The target is a YdhG-like domain-containing protein from Lactobacillaceae.

Target sequence: MEEMPMAEHLDADLAVLTPYLEKLGATPHRAQLITLLNWVHTTFPQLKARVAWNQPMFTDHDTFIIGFSTAKDHLNIALESHTLDSYRNAITAAGDKTTKMLWQVAFDAPINHKLLAEIIQYNMTTKQTMTTFWRP

Starting nanobody, numbered sequentially along the chain: QWQLVESGGGLVQAGGSLRLSCTASGFLLEELFNGWYRQTAGNEREWVAFIPASGVIKYADSVKGRFTISRDNAKNTVYLQMNSLKPEDTAVYYCAALDFTEGGVRTYWGQGTPVTVSS

Every structure here is a computed model, and every binding outcome is predicted from those models, not measured.

What happens with P52T, in the binder's CDR2, where proline only grazes the target's Y87 and E118? The substitution is expected to enhance affinity, and this variant becomes the incumbent, the design on which further changes are made. Threonine packs against E118 and hydrogen bonds to it. Nearby contacts shift: the binder's F33 and A53 let go of E118, while its V56 settles against target Y87 and Y122. The likely gain is a hydroxyl donor facing an acidic residue, something proline cannot offer.

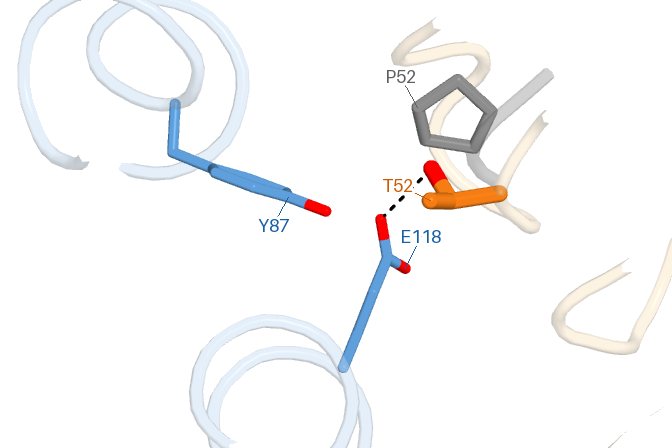
P52T beside target Y87 and E118, with the old side chain in gray, the new one in orange and target residues in blue. Here and below, any dashes link polar atoms that lie close in one sampled model; the description keeps to bonds found in a majority of the models.

What about G104S in CDR3, where glycine brushes the target's T42 and T43? Predicted affinity stays about the same, and the incumbent stands. Serine makes only glancing contact with T43. The neighboring binder residue G103 gains a backbone hydrogen bond to T43, but to no evident benefit.

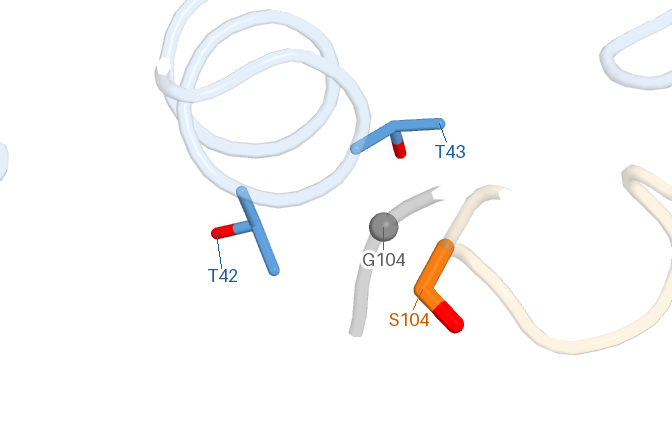
G104S with target T42 and T43.

Does E102H matter, given that it removes a negative charge from a CDR3 residue in faint contact with target T42? It is expected to leave affinity much as it was, so it is not kept. Histidine finds no steady partner, although the binder's E31 gains a backbone hydrogen bond to target K114. Position 102 probably contributes little with either side chain.

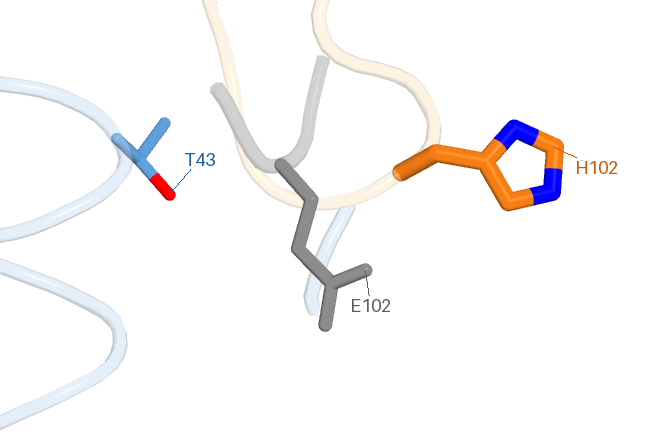
E102H near target T43.

The binder's V56, in CDR2, rests against target Y87 and Y122, so what should V56F do? It is expected to reduce affinity sharply, and valine stays. The variant cannot be placed on the target with confidence, leaving no new contacts to interpret. Aromatic rings can pack well together, but a space that suits valine may be too small for phenylalanine.

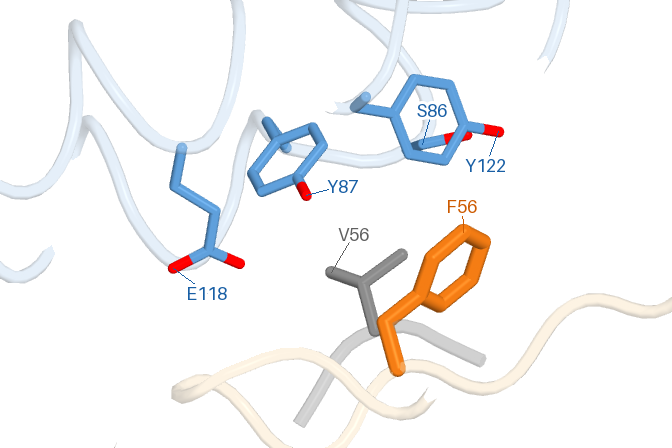
V56F among target S86, Y87, E118 and Y122.

How does T101Q fare, putting a longer polar side chain where a CDR3 threonine just reaches target T43? No real change in affinity is predicted, and the incumbent remains. Glutamine touches T43 as lightly as threonine does, which suggests that the extra length finds nothing useful to hold.

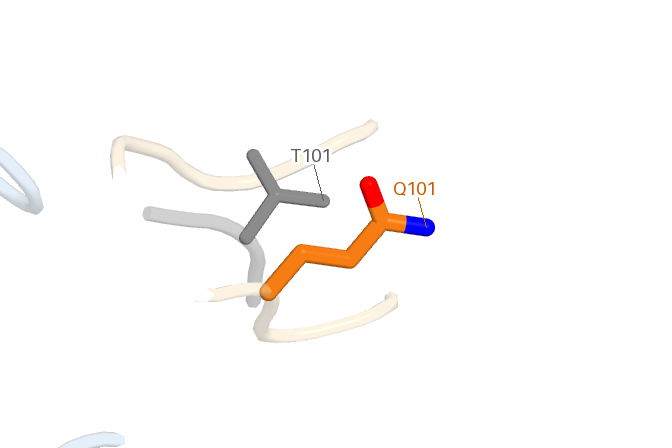
T101Q, with no target residue close enough to be drawn.

What follows from K58E, a charge reversal in CDR2, where lysine hydrogen bonds to target S86 and lies against target Y122? Enhanced affinity is expected, and K58E joins P52T in the incumbent. Glutamate gives up the bond to S86, forms one with Y122, and packs against both Y122 and target T126. A carboxylate is a good acceptor for a tyrosine hydroxyl, so the exchange of partners plausibly explains the gain.

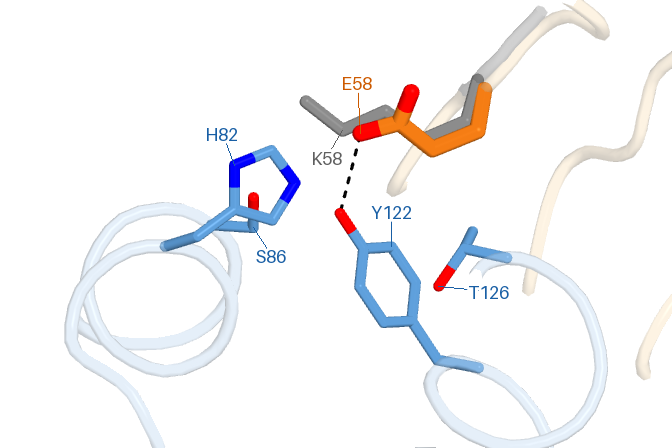
K58E with target H82, S86, Y122 and T126.

In CDR3, L98 leans on target Q121; what does L98F make of that contact? Affinity is expected to hold roughly level, so leucine is retained. Phenylalanine leans on the same glutamine, while the binder's framework residues R45 and W47 pick up backbone hydrogen bonds to target Q128. Either hydrophobic side chain seems able to cover Q121.

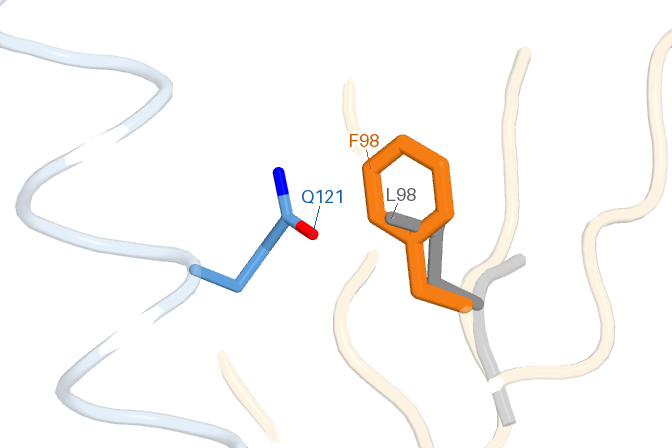
L98F beside target Q121.

What of E58K/G103N, which replaces the glutamate contacting target Y122 and T126, along with a CDR3 glycine that skims target T42 and T43? The pair is expected to reduce affinity and is set aside. Lysine bonds to target S86 again instead of Y122 and loses the packing on T126, while asparagine only skims T42. Undoing K58E, which helps when made alone, is the likely cause, though G103N may also contribute.

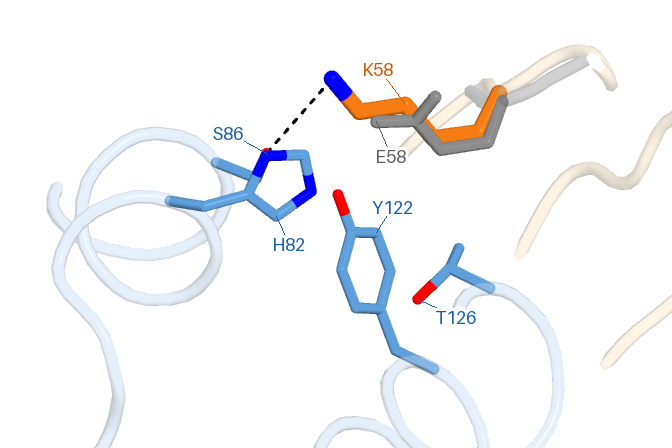
E58K with target H82, S86, Y122 and T126.

V105I adds a single carbon to a CDR3 valine that sits against target F44: does the interface notice? The expectation is reduced affinity, so the incumbent keeps valine. Isoleucine still sits against F44, and the contacts alone do not explain the loss. The fit may be close enough that even a little extra bulk is awkward.

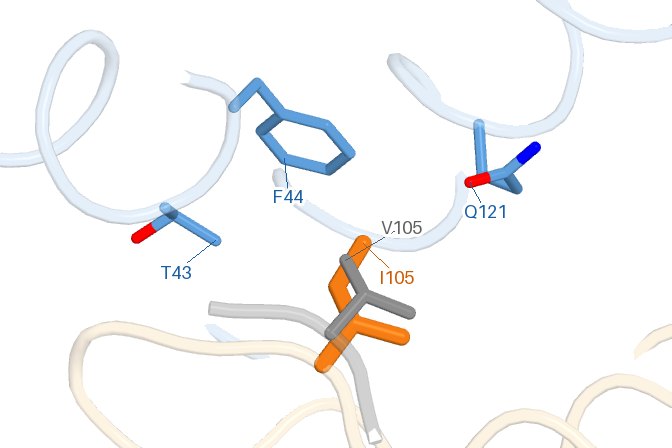
V105I with target T43, F44 and Q121.

Where does E58L/G104K lead, with leucine replacing the glutamate bonded to target Y122, and lysine replacing a glycine at the edge of target T42 and T43? This variant is expected to reduce affinity greatly and is dropped. Leucine preserves the packing on target Y122 and T126 but cannot make the hydrogen bond. Lysine hardly reaches T43, to which the binder's G103 gains a backbone bond. Losing the bond to Y122 would fit the earlier results at position 58, but the two substitutions cannot be separated here.

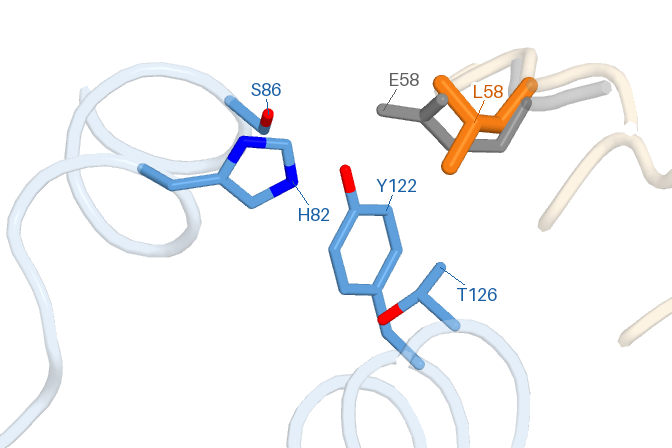
E58L with target H82, S86, Y122 and T126.

The binder's F50, in CDR2, lies across target Y122, T125 and T126, so how does the larger ring of F50W do? A steep reduction in affinity is expected, and phenylalanine is kept. No reliable bound arrangement emerges for this variant. One reasonable inference is that tryptophan's double ring crowds this face of the target helix.

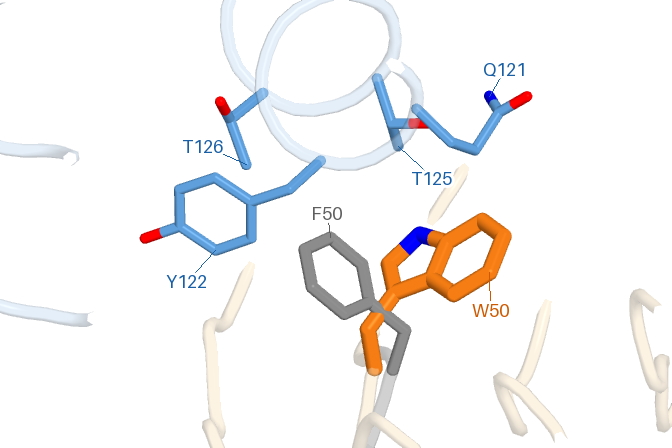
F50W against target Q121, Y122, T125 and T126.

What does F33Y bring, adding a hydroxyl to a CDR1 ring that contacts target Q121 and Y122? It is expected to reduce affinity by a wide margin, leaving the incumbent unchanged. Tyrosine holds on to Q121 and makes a hydrogen bond to target T125, but no longer packs against Y122. Accommodating the hydroxyl may pull the ring away from its aromatic partner, at a cost the new bond does not repay.

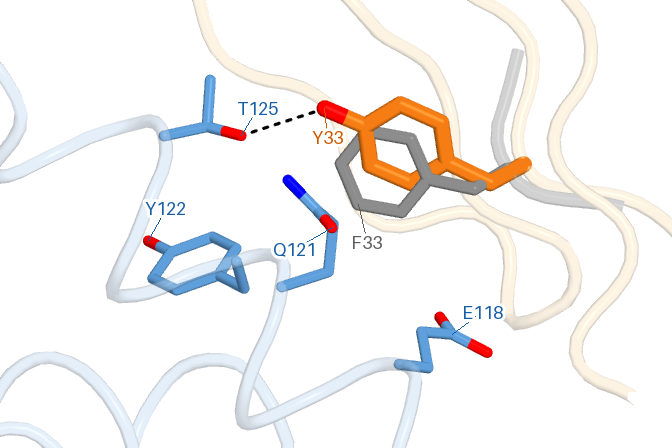
F33Y with target E118, Q121, Y122 and T125.

And if F33I exchanges that same ring on target Q121 and Y122 for a branched aliphatic side chain? Predicted affinity again falls far below the incumbent's, and F33 stays. Isoleucine contacts target E118 and Q121 but misses Y122, and the binder's W47 loses its hydrogen bond to the backbone of target T125. Both replacements give up Y122, which suggests that phenylalanine's shape and reach matter beyond its hydrophobicity.

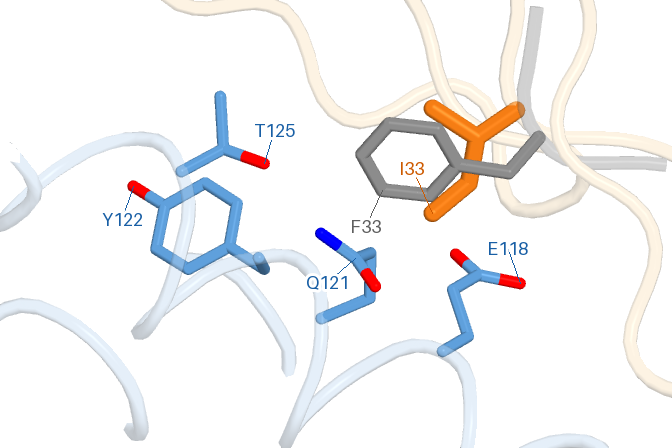
F33I with target E118, Q121, Y122 and T125.

Back at the valine resting on target F44, what comes of V105L, which moves the branch point outward? It is expected to reduce affinity severely and is not adopted. Leucine loses F44, and its backbone instead hydrogen bonds to the backbone of target T43. The binder's R45 and W47 gain contacts with target Q128, but its F33 comes off target Y122. The changed shape probably shifts the binder at the expense of useful packing.

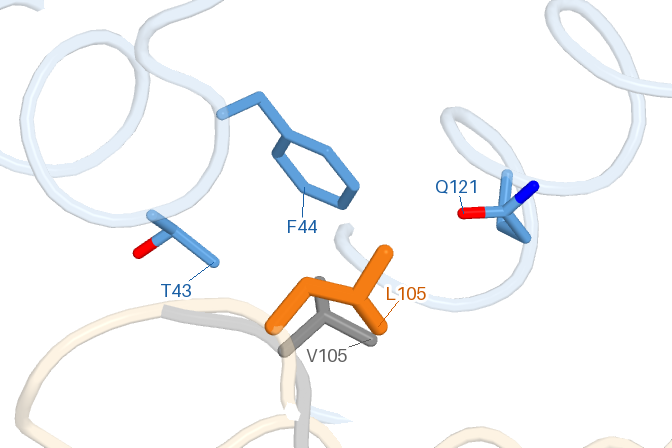
V105L with target T43, F44 and Q121.

How about F50Y, which keeps the ring lying on target Y122, T125 and T126 and adds only a hydroxyl? A large reduction in affinity is expected, so F50 remains. As with tryptophan, the model yields no trustworthy placement. Both replacements are larger and more polar than phenylalanine, and this site may have little tolerance for either change.

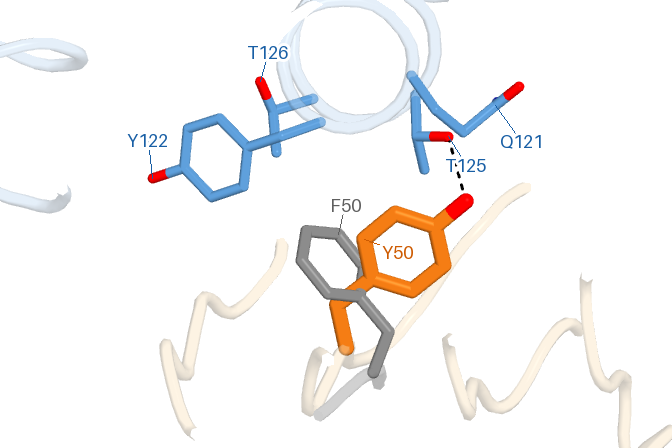
F50Y against target Q121, Y122, T125 and T126.

What happens with E31D/S54Y, where E31 in CDR1 has no steady target contact and S54 in CDR2 hydrogen bonds to target E118 through both side chain and backbone? Together they are expected to enhance affinity, and both enter the incumbent. Tyrosine keeps the backbone bond, gives up the side-chain bond, and spreads over target A90, K114, L115 and E118. The backbone of D31 bonds to K114, and the binder's F33 and A53 regain their contacts with E118. The ring's broad packing is a plausible explanation, but neither substitution is tested alone.

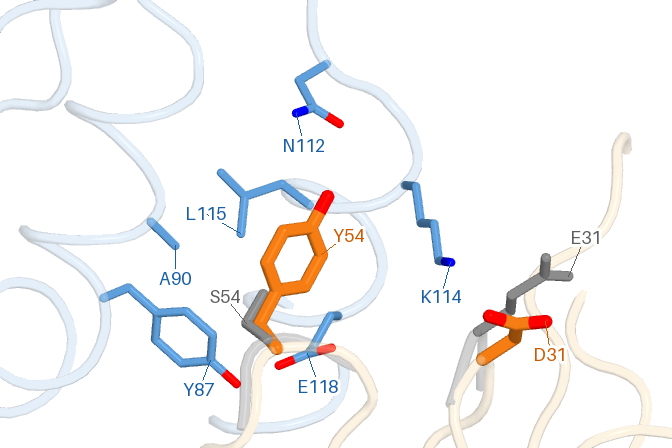
E31D/S54Y with target Y87, A90, N112, K114, L115 and E118.

What is the effect of A53R/V105Q, changing a CDR2 alanine whose backbone bonds to target E118 and the valine on target F44? This combination is expected to reduce affinity heavily and is discarded. Arginine brings a positive charge close to target K114, while the binder's Y54 loses its packing on K114 and its backbone bond to E118. Glutamine still touches F44. Charge repulsion, a polar group on a hydrophobic surface, or both could be responsible.

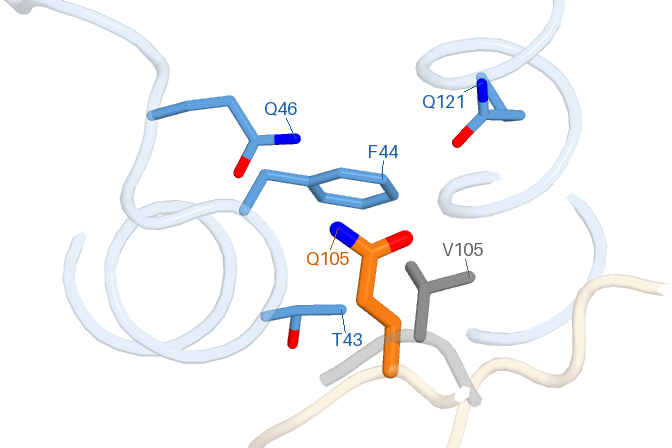
V105Q with target T43, F44, Q46 and Q121.

How does F33I/G103E compare, now that the binder's F33 contacts target E118, Q121 and Y122, while its G103 lightly meets target T42 and T43? Reduced affinity is expected, and the incumbent holds. Isoleucine keeps E118 and Q121 but loses Y122, and the binder's W47 again loses its bond to target T125. Glutamate only grazes T42. Since F33I alone causes the same losses in the earlier incumbent, it is the likelier cause.

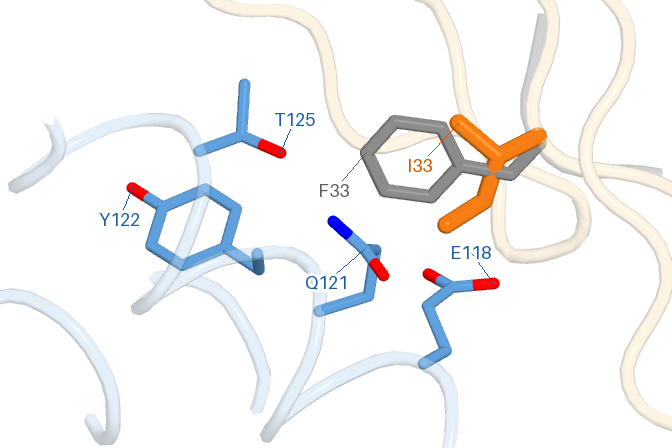
F33I beside target E118, Q121, Y122 and T125.

The best design overall carries E31D/P52T/S54Y/K58E. Together these substitutions are expected to enhance affinity greatly over the starting nanobody, and the interface is modeled with confidence.

Final sequence: QWQLVESGGGLVQAGGSLRLSCTASGFLLEDLFNGWYRQTAGNEREWVAFITAYGVIEYADSVKGRFTISRDNAKNTVYLQMNSLKPEDTAVYYCAALDFTEGGVRTYWGQGTPVTVSS

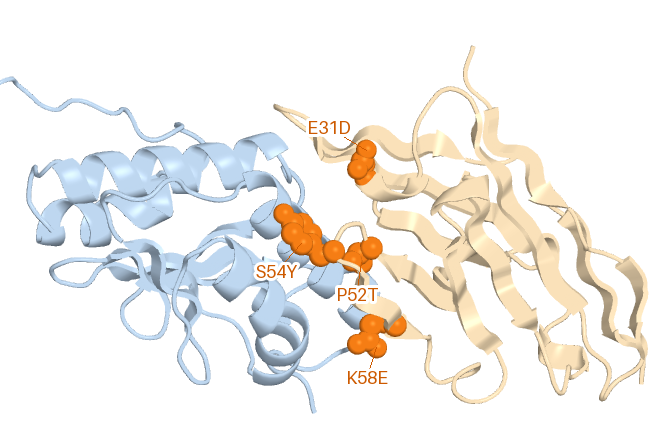
The whole final complex, with the target in pale blue, the binder in pale orange and side chains that differ from the start as orange spheres.

What, then, does this target want from a binder? The predictions favor close coverage of its helix from K114 to T126. Around target E118, they favor a small hydrogen bond donor, threonine, at binder position 52, backbone bonds from positions 53 and 54, and tyrosine at 54 together with aspartate at 31. Around target Y122, they favor phenylalanines at binder positions 33 and 50, a compact valine at 56, and a glutamate acceptor at 58. The binder's V105 covers target F44. Its L98, where phenylalanine does about as well, also lines the helix, as do W47 and F100, where no alternatives are tested.

The predictions argue against extra bulk at binder positions 50, 56 and 105, and against replacements at 33 that give up target Y122. Less certainly, they disfavor a positive charge at binder position 53, near target K114. Single changes at the binder's peripheral positions 101, 102 and 104 make little difference, and a new hydrogen bond appears to be a poor trade when it costs the packing on target Y122 or F44.